The starting design is an antibody Fv modelled against YqfT, an uncharacterized protein from Bacillus subtilis. It sits on a largely helical patch that includes the N-terminus of the target sequence.

Target: MILFQRIILQRLNQATADDLLKYSKQYGISLTRSQAVEVANLLYGKNVNIFNESERMRLLKQVETITSKETAQTVNELFKQFTS

Starting design: VH: QVQLVESGGGVVRPGRSLRLSCAASGFTFSDSIMNWVRQAPGKGLEWVAYIETDGDSKYYRDSVKGRFTISRDDSKNTLYLQMNSLRTEDTAVYYCARSKYYFDSDGDLQLEEPVWGLGTTVTVSS VL: DIVMTQSPLSLSVTPGEPASISCRSSQSLERPLIPVILDWYLQKPGHSPQLLIYLVSKRASGVPDRFSGSGSGTEYTLKISRVEAEDVGVYYCMQSTEGSYTFGQGTKLEIK

Binder residues are marked VH or VL and numbered sequentially along each chain; unmarked residues belong to the target. VH Ile33 and VH Tyr101 rest against Leu3, while VH Glu52 touches Ile2 and hydrogen-bonds to the Leu3 backbone. From CDR-H3, VH Phe103 covers Ile7 and Gln10, and VH Leu109 also meets Ile7. In CDR-L1, VL Pro32 lies against Tyr27, VL Leu33 reaches Tyr23 and Phe82, and VL Ile34 nestles among Phe4, Ile7 and Ile8.

All structures and binding effects here come from a computer model, not from measurement. Each round applies its changes to the incumbent, the best design so far.

Round 1 pairs VH Glu52→Trp with VH Leu109→Gly, replacing the glutamate at Ile2 and Leu3 and the leucine on Ile7. The predicted verdict is a loss. The model cannot place this variant with confidence, so its contacts are unknown. Plausibly, tryptophan cannot stand in for a carboxylate that accepts hydrogen bonds, and glycine leaves Ile7 less covered.

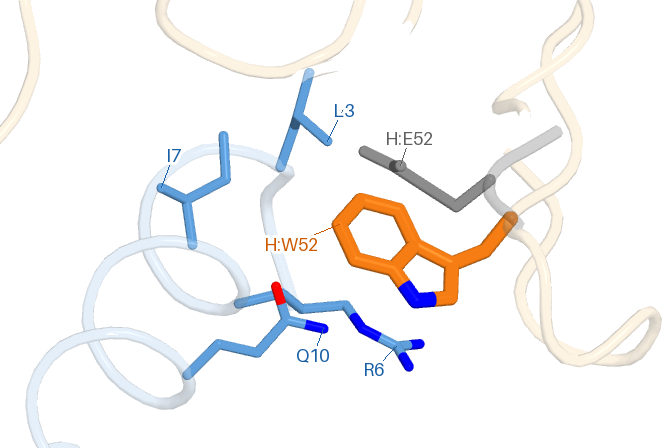
VH Glu52→Trp near Leu3, Arg6, Ile7 and Gln10, with the old side chain gray, the new one orange and target residues blue. Here and below, any dashes link polar atoms that lie close in one sampled model; the discussion ignores those that don't recur across predictions.

Round 2 brings VH Lys100→Leu, VL Leu33→Phe and VL Ile34→Asn. The lysine has no steady partner, VL Leu33 touches Tyr23 and Phe82, and the isoleucine meets Phe4, Ile7 and Ile8. Incorporating these changes is expected to reduce affinity. No reliable pose emerges. A polar asparagine in a greasy patch is a reasonable suspect, though it is not tested alone.

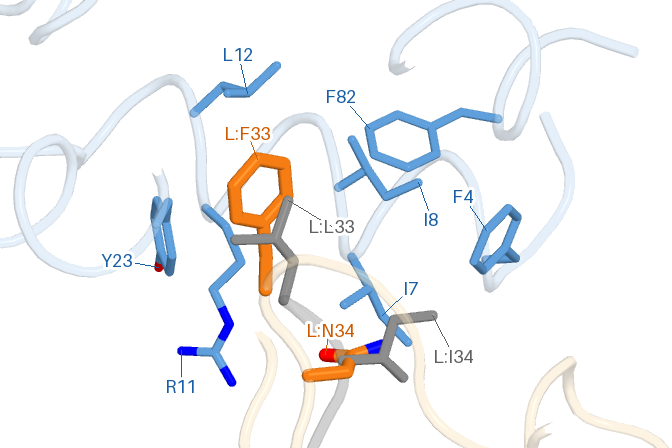
VL Leu33→Phe and VL Ile34→Asn, with target residues including Phe4, Ile8, Tyr23 and Phe82.

For round 3, consider VL Leu33→Phe with VL Glu98→Pro. The leucine lies against Tyr23 and Phe82, while the glutamate, in CDR-L3, makes no lasting contact. The pair improves predicted binding and becomes the incumbent. The phenylalanine keeps the leucine's partners, including a backbone hydrogen bond to Arg11, and adds Leu78. The proline settles against Met1 and Phe4. Either could help by burying more nonpolar surface, and round 2's loss now looks less likely to stem from the phenylalanine.

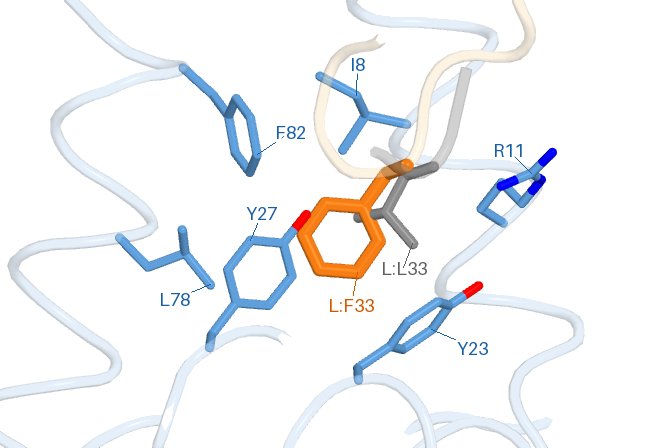
VL Leu33→Phe among Ile8, Arg11, Tyr23, Tyr27, Leu78 and Phe82.

Round 4 tries VH Glu52→Val, VL Pro32→Trp and VL Pro35→Ile. The glutamate now hydrogen-bonds to the backbone of Met1 and Ile2, VL Pro32 touches Tyr27 and Phe82, and VL Pro35 touches Ile7. Were the binder to take these on, the result would be a large loss of predicted binding. The pose becomes uncertain. Valine cannot make the glutamate's hydrogen bonds, and removing both prolines may loosen CDR-L1.

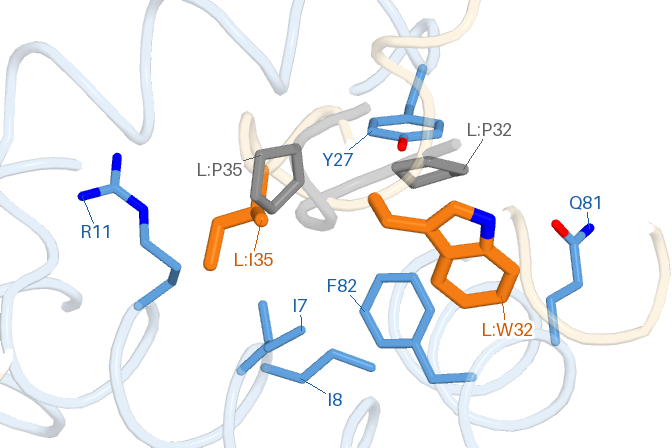
VL Pro32→Trp and VL Pro35→Ile, with target residues including Ile7, Arg11, Tyr27 and Phe82.

Round 5 makes VH Phe103→Leu, replacing a ring that spans Arg6, Ile7 and Gln10, and VL Pro32→Leu, beside Tyr27 and Phe82. The computed verdict is neutral, so the incumbent stays. VH Leu103 lets go of Arg6, while VL Leu32 adds Tyr23, Leu78, Phe79 and a backbone hydrogen bond to Tyr27. Losses elsewhere, such as the bond from VH Glu52 to Met1, may offset the extra packing.

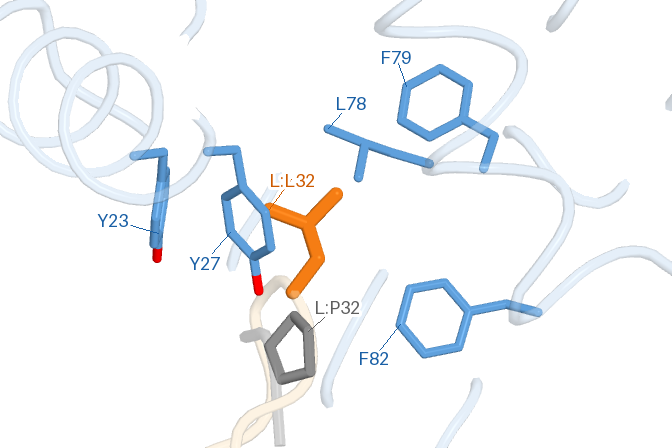
VL Pro32→Leu with Tyr23, Tyr27, Leu78, Phe79 and Phe82.

Round 6 combines VL Phe33→Asp, VL Pro35→Lys and VL Pro98→Leu. The phenylalanine sits among Tyr23, Leu78 and Phe82, VL Pro35 on Ile7, and VL Pro98 on Met1 and Phe4. Incorporating the set is predicted to cut affinity sharply. The model finds no convincing placement, probably because charged groups are costly to bury against such hydrophobic partners.

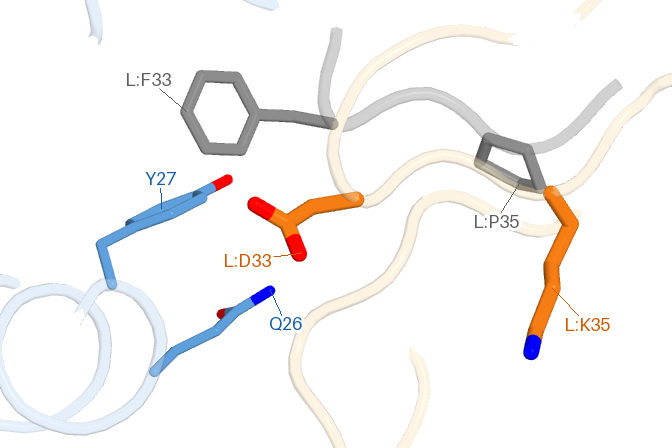
VL Phe33→Asp and VL Pro35→Lys, shown with Gln26 and Tyr27.

In round 7, consider VH Asp54→Phe and VH Phe103→Glu. The aspartate touches Ile2, and the outgoing ring covers Arg6, Ile7 and Gln10. Modelled binding gets much worse, with no trustworthy pose. A glutamate near Arg6 might look attractive, but it is likely a poor cover for Ile7. The added bulk at VH 54 could also be responsible.

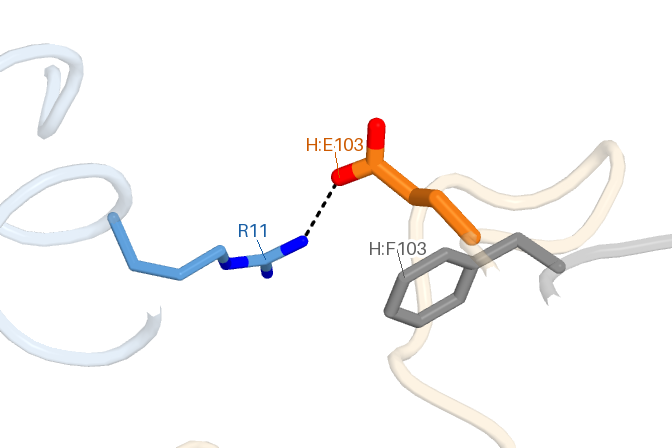
VH Phe103→Glu, shown with Arg11.

Round 8 introduces VH Asp54→Lys, VH Tyr59→Phe and VH Asp106→His. VH Asp54 touches Ile2, the tyrosine leans on Met1 and hydrogen-bonds to its backbone, and VH Asp106 grazes Gln14. Were the binder to adopt them, predicted binding would hardly move, and they are not kept. The lysine and phenylalanine make no steady contact, while the histidine gains a backbone hydrogen bond to Gln14. The old contacts at VH 54 and VH 59 seem dispensable, or at least easy to compensate for.

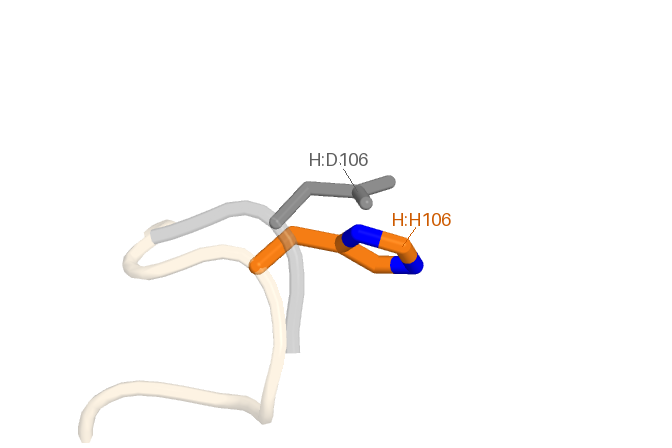
VH Asp106→His, with no target residue near enough to draw.

Round 9 tests VH Asp108→Asn, VL Pro32→Leu and VL Ser96→Phe. The aspartate has no steady partner, the proline touches Tyr27 and Phe82, and the serine only brushes Phe4. The predicted verdict is a large gain, and all three changes enter the incumbent.

VL Leu32 spreads across Tyr23, Tyr27, Leu78 and Phe82, with a backbone hydrogen bond to Tyr27. VL Phe96 presses against Leu3 and Phe4, and VH Asn108 stays out of contact. Since the same leucine was part of a neutral pair in round 5, it is tempting to credit the new ring for filling unused space, but no variant isolates it.

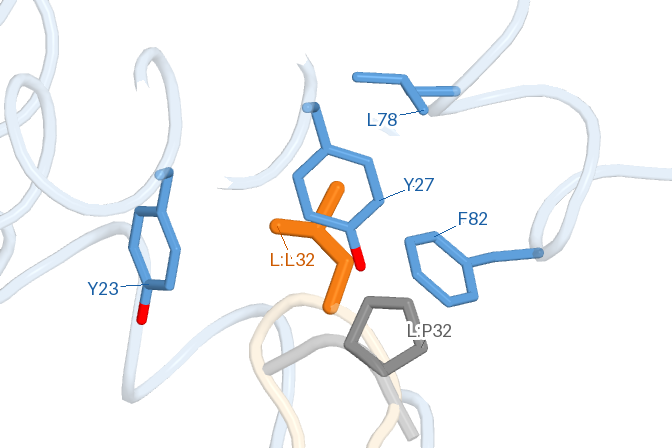
VL Pro32→Leu with Tyr23, Tyr27, Leu78 and Phe82.

Round 10 applies VH Tyr101→Trp, VL Phe33→Tyr and VL Ile37→Tyr. VH Tyr101 touches Leu3, the isoleucine touches Phe4, and VL Phe33 is now surrounded by Ile8, Arg11, Leu12, Tyr23, Phe79 and Phe82. Incorporating these is expected to lower affinity greatly. No dependable pose results. Each replacement is larger, so crowding is plausible, as is a penalty for burying a hydroxyl at VL 33.

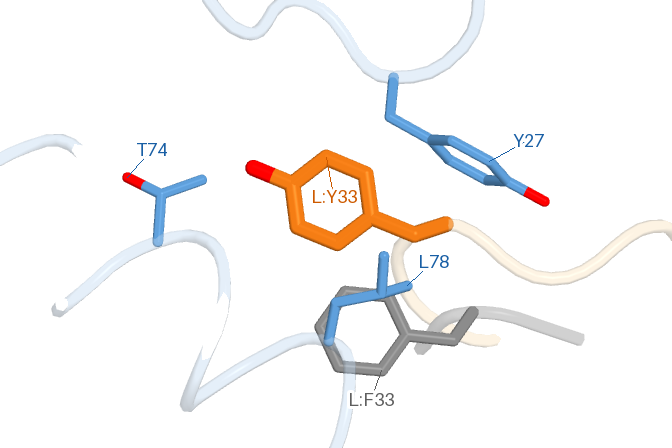
VL Phe33→Tyr, shown with Tyr27, Thr74 and Leu78.

For round 11, consider VH Phe103→Tyr, VL Arg31→Glu and VL Leu32→Gly. The ring covers Arg6, Ile7 and Gln10, the arginine skims Tyr27, and the leucine contacts Tyr23, Tyr27, Leu78 and Phe82. This combination worsens predicted binding. VH Tyr103 loses Arg6, and although VL Glu31 makes a backbone hydrogen bond to Tyr27, VL Gly32 manages only glancing contacts. The missing leucine side chain is the simplest explanation.

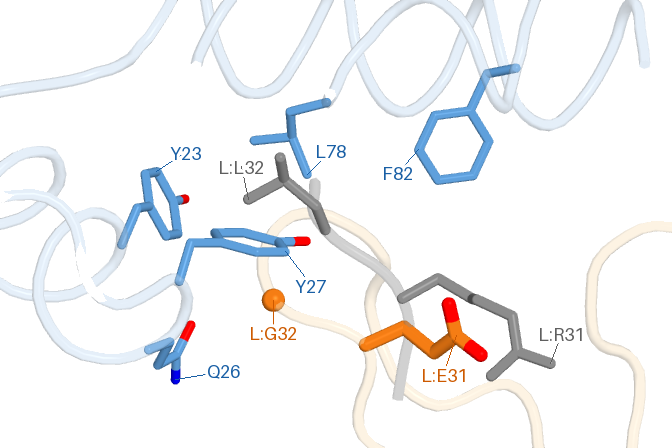
VL Leu32→Gly and VL Arg31→Glu with Tyr23, Gln26, Tyr27, Leu78 and Phe82.

Round 12 makes VH Ser57→Asp, VL Arg31→Asn and VL Ile34→Asn. The serine and arginine just reach Met1 and Tyr27, respectively, and the isoleucine sits among Phe4, Ile7 and Ile8. Were the binder to take these on, computed binding would fall steeply. The pose shifts, with VH Asp57 meeting Ile2 and VL Asn31 forming a backbone hydrogen bond to Arg11, while VL Asn34 merely grazes Ile7 and Arg11. New polar contacts, even a salt bridge from VL Glu30 to Lys22, apparently cannot repay the lost hydrophobic packing. That reading also fits round 2.

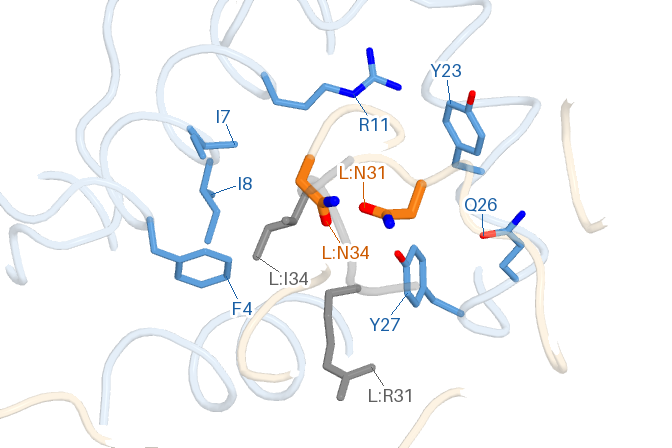
VL Ile34→Asn and VL Arg31→Asn, with target residues including Phe4, Ile7, Ile8, Arg11 and Tyr27.

Round 13 joins VL Leu32→Gly to VL Phe96→Arg. The leucine lies across Tyr23, Tyr27, Leu78 and Phe82, and the phenylalanine across Leu3 and Phe4. The modelled verdict is a large loss. Glycine scarcely reaches Arg11 and Tyr27, and arginine only skims Phe4. The drop exceeds that of round 11, which shares the glycine, suggesting that the ring at VL 96 matters too.

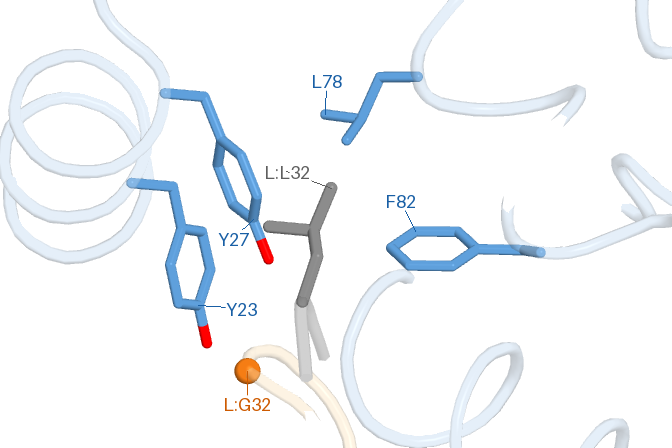
VL Leu32→Gly with Tyr23, Tyr27, Leu78 and Phe82.

Round 14 tries VH Glu52→Trp, VH Asp54→Tyr and VH Leu109→Trp. The glutamate hydrogen-bonds to the backbone of Met1, Ile2 and Leu3, the aspartate touches Ile2, and the leucine touches Ile7. Incorporating these aromatics is predicted to reduce affinity severely, and the model cannot settle on a pose. Backbone NH groups are typically exposed at the start of a helix, so a carboxylate probably suits this spot better than a bulky ring.

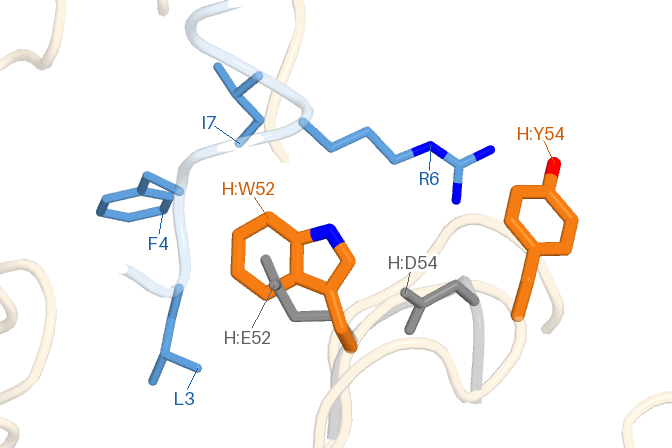
VH Glu52→Trp and VH Asp54→Tyr with Leu3, Phe4, Arg6 and Ile7.

In round 15, consider VL Phe33→Leu and VL Pro98→Trp. The phenylalanine contacts Ile8, Arg11, Leu12, Tyr23, Phe79 and Phe82, and the proline contacts Met1 and Phe4. The pair leaves predicted binding about where it is, and the incumbent stands. Leucine gives up Phe79 and Phe82, while tryptophan adds Ile8 and Phe82. The effects may cancel, or both positions may simply tolerate another hydrophobic residue.

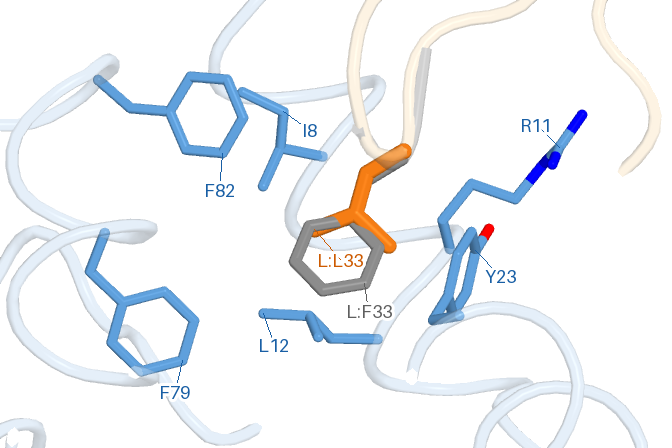
VL Phe33→Leu among Ile8, Arg11, Leu12, Tyr23, Phe79 and Phe82.

Round 16 combines VH Phe103→Leu, VL Arg31→Asn and VL Tyr101→Ile. The phenylalanine covers Arg6, Ile7 and Gln10, the arginine brushes Tyr27, and the tyrosine has no steady contact. Were the binder to take them on, the result would be an improvement in predicted binding, so this becomes the incumbent.

VH Leu103 keeps the ring's partners, and VL Ile101 makes no steady contact. VL Asn31 and VL Leu32 gain backbone hydrogen bonds to Arg11, and VL Glu30 gains one to Gln26, although VL Leu32 leaves Leu78 and Phe82. A better-seated CDR-L1 is a plausible reason, but the changes cannot be separated.

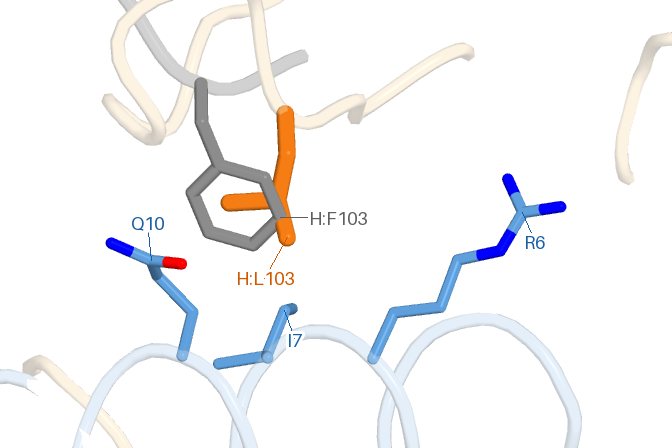
VH Phe103→Leu with Arg6, Ile7 and Gln10.

That design is the best overall, with a confidently modelled interface and far better predicted binding than the start. It carries VH Phe103→Leu, VH Asp108→Asn, VL Arg31→Asn, VL Pro32→Leu, VL Leu33→Phe, VL Ser96→Phe, VL Glu98→Pro and VL Tyr101→Ile.

Final design: VH: QVQLVESGGGVVRPGRSLRLSCAASGFTFSDSIMNWVRQAPGKGLEWVAYIETDGDSKYYRDSVKGRFTISRDDSKNTLYLQMNSLRTEDTAVYYCARSKYYLDSDGNLQLEEPVWGLGTTVTVSS VL: DIVMTQSPLSLSVTPGEPASISCRSSQSLENLFIPVILDWYLQKPGHSPQLLIYLVSKRASGVPDRFSGSGSGTEYTLKISRVEAEDVGVYYCMQFTPGSITFGQGTKLEIK

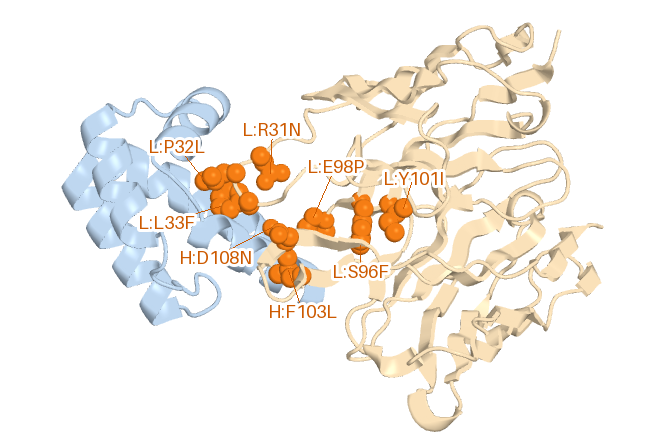
The whole final complex, with the target pale blue, the binder pale orange and side chains that differ from the start as orange spheres.

The predictions favor a binder that covers this target's hydrophobic helical faces, largely with its light chain. In CDR-L1, that means leucine at VL 32 against Tyr23 and Tyr27, phenylalanine or perhaps leucine at VL 33 against Ile8 and Leu12, and isoleucine at VL 34 against Phe4 and Ile8, supported by VL Pro35 and VL Ile37. Backbone hydrogen bonds to Arg11, Gln26 and Tyr27 appear to steady the loop. In CDR-L3, the favored residues are phenylalanine at VL 96 over Leu3 and Phe4, and something nonpolar at VL 98 by Met1.

On the heavy chain, the predictions favor keeping glutamate at VH 52 for the target's N-terminal backbone, with leucine or phenylalanine at VH 103 and leucine at VH 109 over Ile7. They disfavor designs that put charged or polar side chains at VL 33, VL 34, VL 96 or VH 103, trim contacting leucines to glycine, or crowd several larger aromatics into occupied sites. Because every round makes several changes at once, these preferences for single positions remain inferences.